Fitting a helical minibinder to a Desulfovibrionales protein

A binder for this site had to cover nonpolar side chains while accommodating the charges and exposed backbone groups beside them, which are costly to take out of water without a partner. The target was a cysteine-rich domain-containing protein from Desulfovibrionales, and the binder was a 69-residue minibinder. Binding was never measured, and all structures and outcomes here are computed predictions.

Target sequence: MVAPMKMWADLFRQGRLKLKKHFHKEPATFQDSCNFIRNAGHFEDSRLLLRHVAADFREMHPHGNHTYCCGSGGGHGLMSEYKQKRLATAKAKAECIRATGAEVAVVACHNCEDGIRDGLKAFDVPAQVHLFSGYLAEAVDLD

Starting binder sequence: PDFDDDDEEEFYEMFIDFVKALARRFKKKPKSKKNREAVKKLLKEMIEMNPDFEKEQLSAIEELLKELA

Here is the predicted structure of the unmutated complex.
């Protein structure tokens, strides 16, 4: 299975995926996912695409392999035992995003989307959450 | 490969989300036949880069491609 970020970055480098440069004008930040951090070149591939389609891309701090791994949150009853830890992590994430001043937080996967959106609402951070796949697809240049 | 089942499902979901977002662009503001064929070509190239998709996954992608027609 080829990681989606690598696939899209390779197609973009080859001129087979055409993306409108700086199509997204709002200040944007990106939530790295532990699933994609494990893939070699994920950081370079994601940043290539993000810096191309976002006019004002801002790194949050921390980012990369220091971020919460949404794959570990695939639990069920176990999630109630980790609720306090997840709330503290969600607060830290919301404040990282607030510090960037971004109006859009781009997230790599559905698990991160729900968790980040809930955290931003709970801690009153005025950024909208967008899935990376949709964020990229809107910038595809069909003409 | 050392991707677990959750990783592979998440990768498939990201691909399908991309396809759905493109389909929504066409439904919201229909494009020319040329643009529809360009998207189909792009999606087929992405499928070719992922030969490990299961037959059930490919069938779902093909159904989404029909929505672009």
């Amino acid at each position: 299975m080829v990681a989606p970020m690598k696939m899209w970055a390779d197609l973009f480098r080859q001129g087979r995926l055409k993306l409108k440069k700086h199509f997204h004008k709002e200040p944007a930040t990106f939530q790295d996912s532990c699933n994609f951090i494990r893939n070699a070149g994920h950081f370079e591939d994601s940043r290539l695409l993000l810096r191309h389609v976002a006019a004002d891309f801002r790194e949050m701090h921390p980012h990369g392999n220091h971020t919460y791994c949404c794959g570990s949150g695939g639990g069920h009853g176990l999630m109630s035992e980790y609720k306090q830890k997840r709330l503290a992590t969600a607060k830290a994430k919301a404040e990282c995003i607030r510090a960037t001043g971004a109006e859009v937080a781009v997230v790599a996967c559905h698990n991160c989307e729900d968790g980040i959106r809930d955290g931003l609402k709970a801690f009153d951070v005025p950024a909208q959450v967008h899935l990376f796949s949709g964020y990229l697809a809107e910038a595809v240049d069909l003409d | 490969p050392d991707f677990d089942d959750d990783d592979e499902e998440e990768f498939y979901e990201m691909f399908i989300d991309f396809v759905k977002a493109l389909a929504r662009r066409f439904k919201k503001k229909p494009k020319s036949k040329k643009n529809r064929e360009a998207v189909k070509k792009l999606l087929k190239e992405m499928i070719e880069m992922n030969p490990d998709f299961e037959k059930e996954q490919l069938s779902a992608i093909e159904e989404l491609l029909k929505e672009l027609a």

The binder met the target mainly through its first two helices. At each step a script made a pair of mutations in the template, meaning the best binder so far. Residues below belong to the binder unless identified as the target's.

In step 1, M14L/A21S was predicted to leave engagement with the target about the same, and the template was kept. In helix 1, M14 had lain against target P4, W8 and F36 and made a backbone hydrogen bond to target S133. Leucine instead touched target P4, A108, L131 and S133, apparently a fair exchange of packing partners. Position 21 only grazed the target with either side chain.

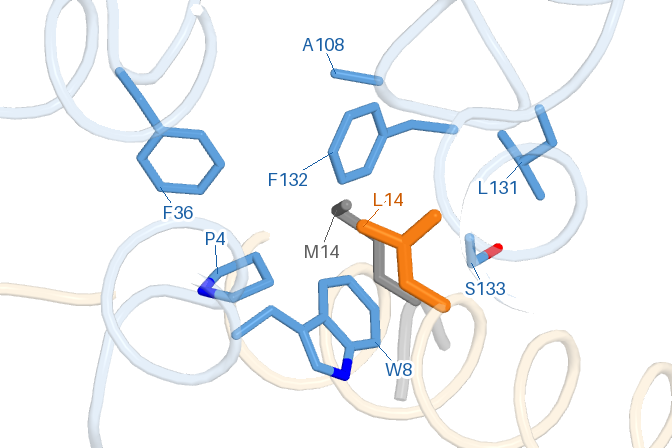
M14L is shown with the old side chain in gray, the new one in orange, and target residues including P4, W8, F36 and S133 in blue. Each close-up shows one of several predicted models, with close polar atoms joined by dashes; the description keeps to bonds found in a majority of the models.

In step 2, K28R/N50M was beneficial for predicted binding and gave a new template. K28 in helix 1 had no stable partner, whereas arginine formed a salt bridge with target E138. In helix 2, N50 had hydrogen-bonded to the backbone of target V2, while methionine settled against the nonpolar target P4 and M7. The charge pair, the added burial or both could explain the gain.

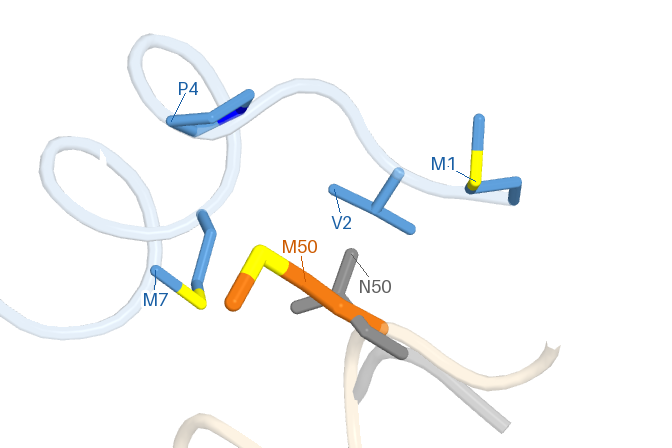
N50M is shown with target M1, V2, P4 and M7.

Introducing P1L/F26I in step 3 left modelled binding essentially intact, and the template stood. The terminal P1 had touched target N39, and F26 in helix 1 had touched target L142. Neither replacement held a lasting contact, which suggested that both interactions were dispensable or offset by shifts elsewhere.

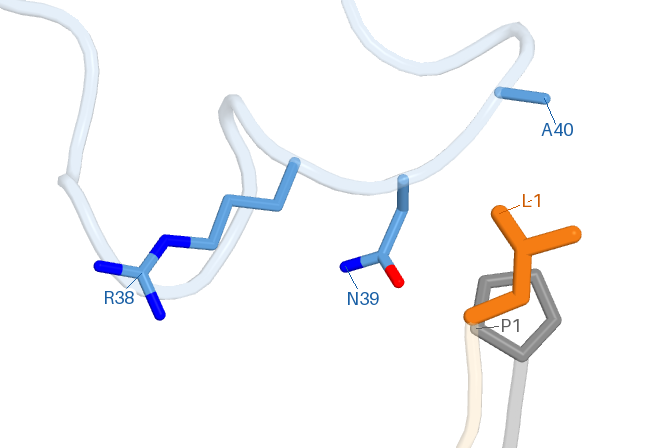
P1L is shown with target R38, N39 and A40.

The prediction for step 4 was that R25L/L43M weakened binding, and the pair was discarded. R25 in helix 1, although near the positive target K20, had hydrogen-bonded to the backbone of target A137 and V140. Leucine has no side-chain donor and only brushed this region, and the bridge from R28 to target E138 also disappeared. Position 43 in helix 2 stayed off the interface, making R25L the likelier cause.

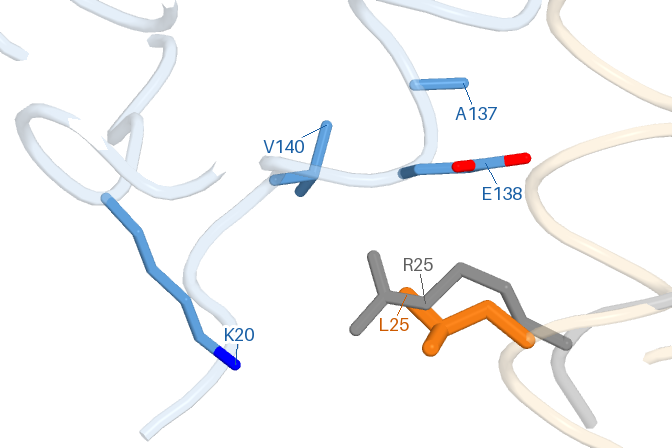
R25L is shown with target K20, A137, E138 and V140.

Compared with the template, the M14N/R25Q variant of step 5 ranked lower for predicted binding and was dropped. Glutamine bonded to the backbone of target A137, E138 and V140, though it lacked arginine's charge. Asparagine at 14 kept target P4 but lost target W8 and S133. A short polar group in a nonpolar patch was a plausible liability, but the two effects could not be separated.

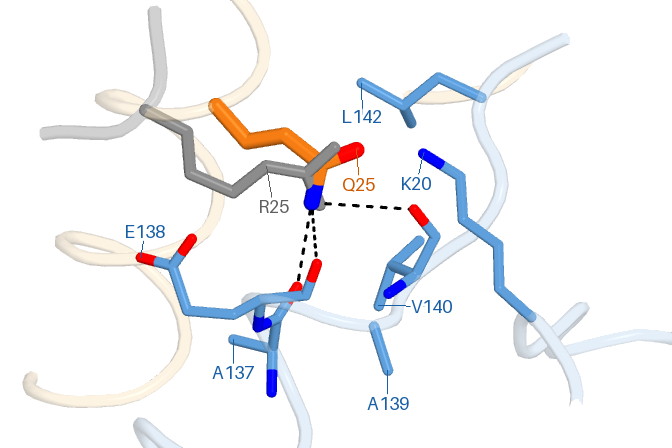
R25Q is shown with target K20, A137, E138, V140 and L142.

When the binder took on E13R/P51G in step 6, its predicted engagement was enhanced, and it became the template. E13 in helix 1 had scarcely reached target H110, whereas arginine rested against it, and the nearby E10 gained hydrogen bonds to that histidine and its backbone. Arginine may have helped to position E10 in this acidic stretch of helix. Loop position 51 only skimmed target M1 before and after, although glycine's flexibility could also have contributed.

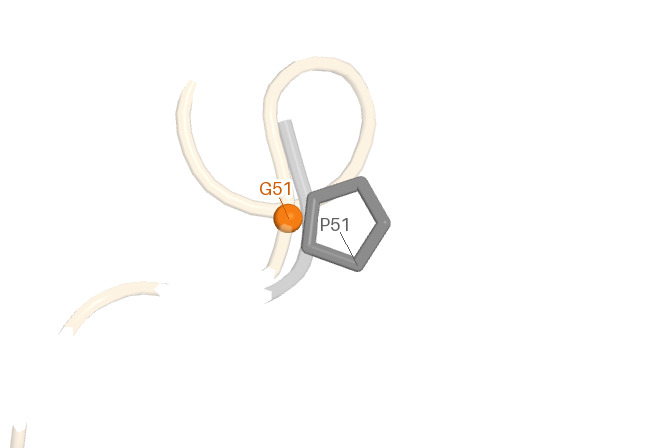
P51G is shown, with no target residue near enough to be drawn.

For computed binding, R25N/L42I in step 7 was harmful, so it was not retained. Isoleucine in helix 2 found target L11, where leucine had only grazed target R16 and L17. Asparagine, however, lost the bonds from position 25 to the backbone of target A137, E138 and V140, and R28 again parted from target E138. A polar side chain seemed to need sufficient length to reach these groups.

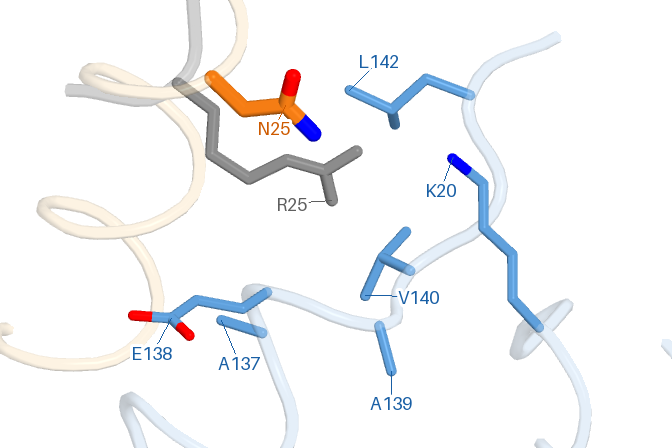
R25N is shown with target K20, A137, E138, V140 and L142.

Introducing F11I/A21K in step 8 lowered predicted binding, and the template was unchanged. F11 in helix 1 had spanned target M1, V2, A3, P4 and F36. Isoleucine missed target V2 and A3, and the neighbouring M14 lost target P4 and W8. Lysine at 21 gained packing with target G134 and A137, so the lost ring was the more obvious suspect, though lysine might also have displaced the helix.

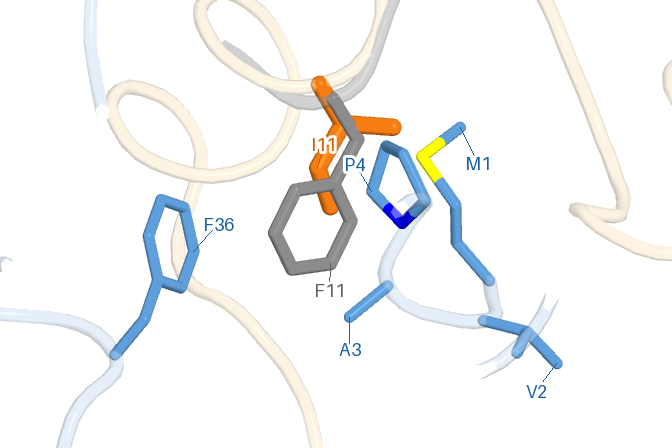
F11I is shown with target M1, V2, A3, P4 and F36.

In step 9, R13A/D17N was expected to leave binding roughly unchanged and was not adopted. Alanine gave up the contact with target H110, and position 17 in helix 1 moved its hydrogen bond from target H110 to target S133. Neither original contact therefore looked essential, a caution against crediting R13 alone for step 6.

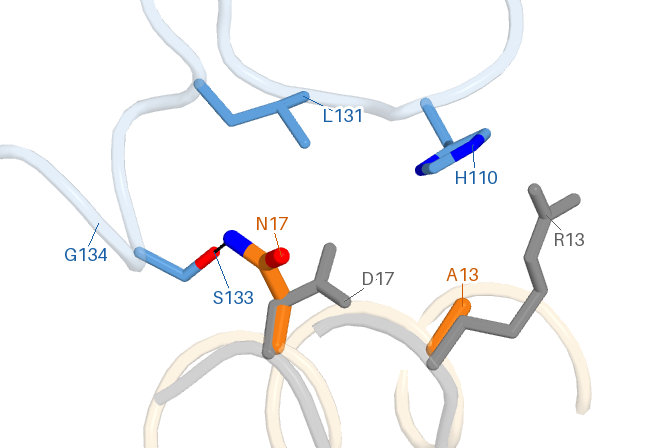
D17N and R13A are shown with target H110, L131, S133 and G134.

Set against the template, the D7E/A69N variant of step 10 ranked higher for predicted binding and replaced it. Position 7 in helix 1 lay against target F36 with either acid, and the terminal position 69 had no regular partner in either form. Glutamate generally suits a helix better than aspartate, but the contacts did not explain the gain.

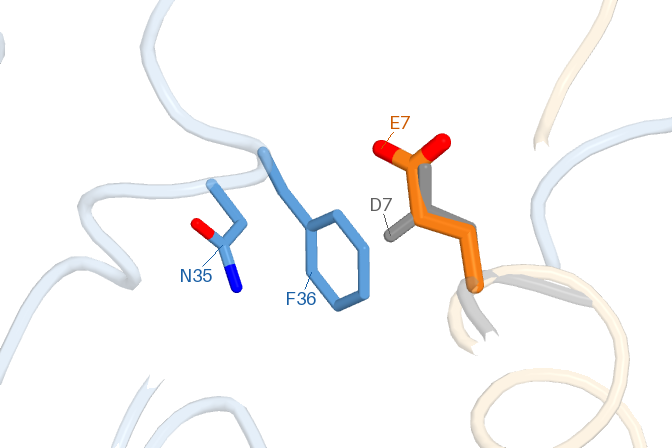
D7E is shown with target N35 and F36.

With F11D/F18M in step 11, modelled engagement was impaired, and the pair was set aside. Aspartate gained a salt bridge with target R38 but surrendered the ring's contacts with target M1 and F36. F18 in helix 1 had sat among target W8, S133, L136, A137 and V140, and methionine no longer reached target S133 or V140. The new charge pair apparently could not repay the lost aromatic packing.

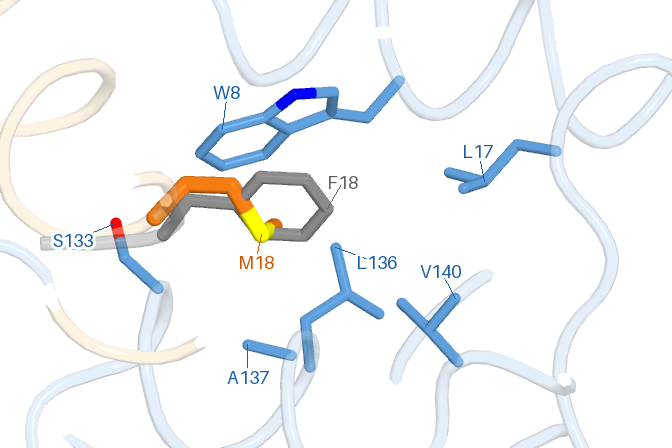
F18M is shown with target W8, S133, L136, A137 and V140.

In step 12, F3S/R25I was detrimental to predicted binding and was rejected. Serine removed the contact between loop residue F3 and target M1. Isoleucine still touched target E138 but lost target L142 and all of arginine's bonds to the target backbone. This echoed steps 4 and 7, although F3S may have shared the cost.

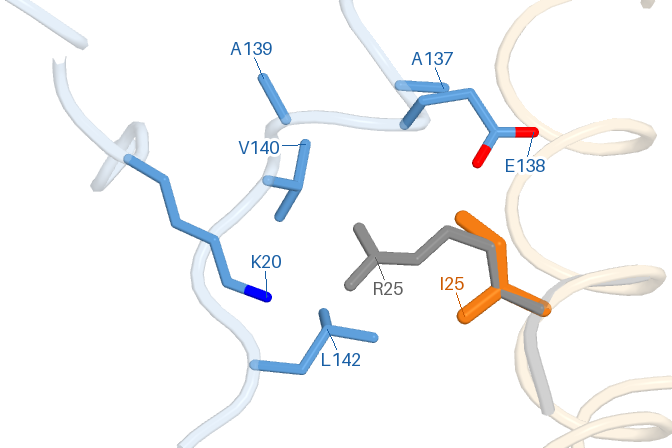
R25I is shown with target K20, A137, E138, V140 and L142.

Introducing F18Q/F53L in step 13 lowered computed binding sharply, and the template stayed. Glutamine hydrogen-bonded to target W8 and the backbone of target S133, but abandoned target L136, A137 and V140. In the loop after helix 2, leucine made only glancing contact with target M1, where F53 had packed. Hydrogen bonds appeared to be a poor substitute for filling the largely nonpolar pocket around position 18.

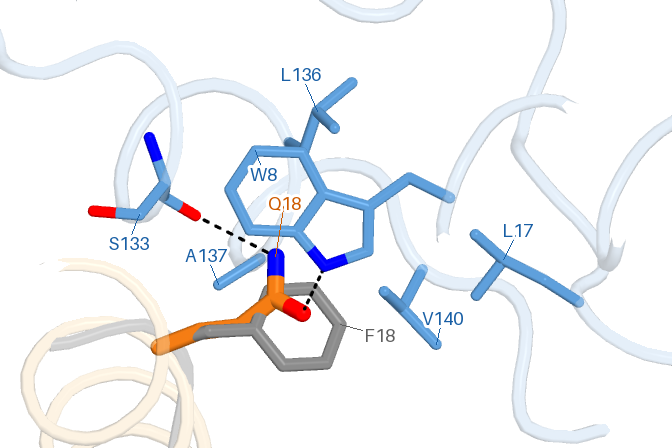
F18Q is shown with target W8, S133, L136, A137 and V140.

The prediction for step 14 was that F18V/G51A greatly weakened binding, so it was not carried forward. Valine kept target W8, S133 and A137 but fell short of target L136 and V140, while F15 and L22 lost target M7 and A137, respectively. Position 51 remained at the fringe of target M1. Since valine is nonpolar, size and shape probably mattered at 18 as well.

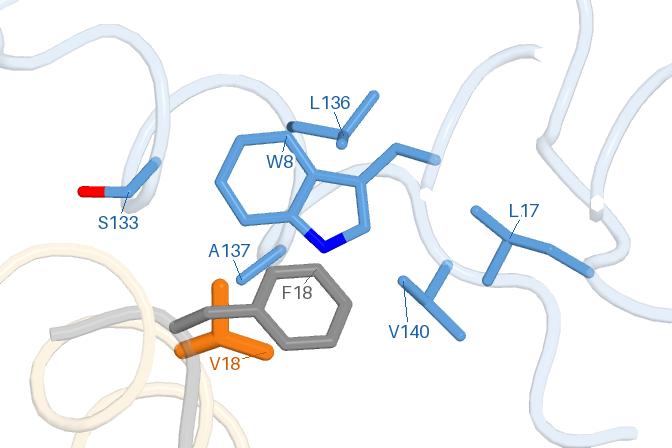
F18V is shown with target W8, S133, L136, A137 and V140.

Relative to the template, the F11D/R36K variant of step 15 ranked lower for predicted binding and was discarded. Aspartate again kept target A3 and P4 and lost target M1 and F36, this time without a salt bridge. Neither residue at 36 in helix 2 engaged the target consistently, which pointed to the loss of F11.

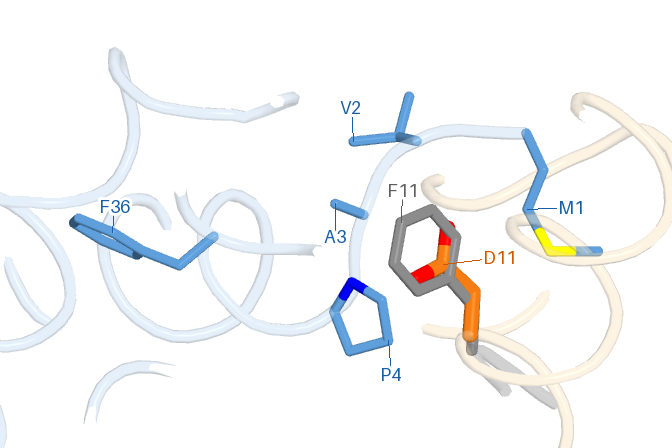
F11D is shown with target M1, V2, A3, P4 and F36.

When the binder took on R13E/F53P in step 16, its expected engagement was impaired, and the template was retained. Glutamate at 13 still touched target H110, but E10 lost its hold on that histidine, perhaps through repulsion between the two acids. Proline at 53 lost target M1 and may have constrained the loop, so either mutation could have been responsible.

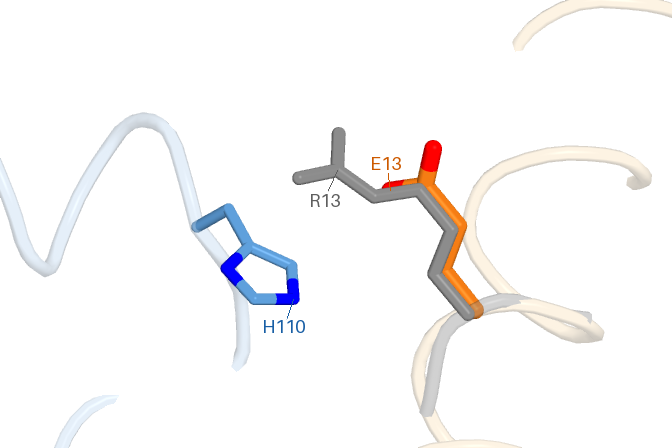
R13E is shown with target H110.

For predicted binding, F18Q/G51Y in step 17 was very harmful, and it was dropped. Glutamine again bonded to target W8 and the backbone of target S133 while losing target L136 and V140. Tyrosine at 51 found no lasting partner, where glycine had skimmed target M1. The same large penalty as in step 13, with a different companion mutation, implicated F18Q.

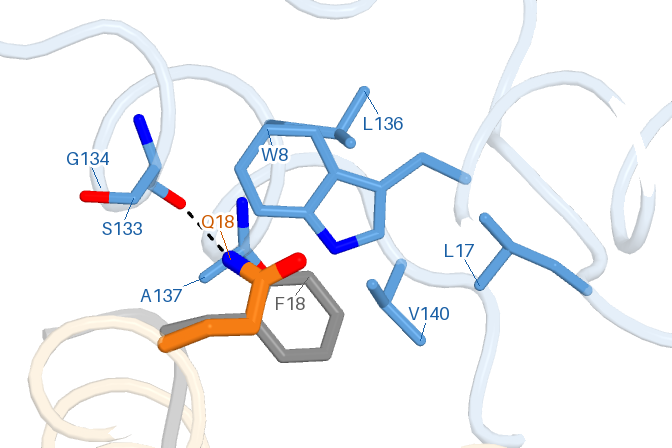
F18Q is shown with target W8, S133, G134, L136, A137 and V140.

The best design overall was the template from step 10, carrying D7E/E13R/K28R/N50M/P51G/A69N. It ranked far above the start for predicted binding, and its interface was modelled with confidence.

Final binder sequence: PDFDDDEEEEFYRMFIDFVKALARRFKRKPKSKKNREAVKKLLKEMIEMMGDFEKEQLSAIEELLKELN

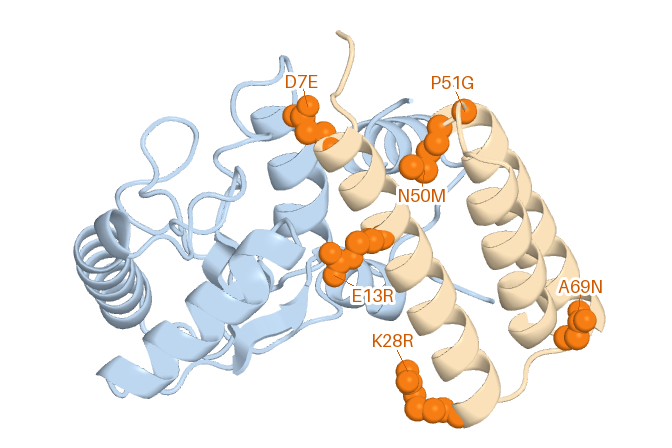
The whole final complex is shown with the target in pale blue, the binder in pale orange, and side chains that differ from the start as orange spheres.

Since mutations always came in pairs, the preferences at single positions remained inferences. The predictions favored an interface carried by helix 1, with a large aromatic side chain at 18 among target W8, L136, A137 and V140, and another at 11 across target M1, P4 and F36. Between them, position 14 accepted methionine or leucine. At 25 they favored arginine, a long, charged donor able to reach the backbone of target A137, E138 and V140.

Around this core, the favored designs placed arginine at 28 beside target E138, methionine at 50 against target P4 and M7, phenylalanine at 53 on target M1, and E10 with R13 at target H110. The changes to avoid, according to the predictions, were replacing R25, putting aspartate or a smaller branched residue at 11, and above all putting a small or polar residue at 18, even one that made new hydrogen bonds.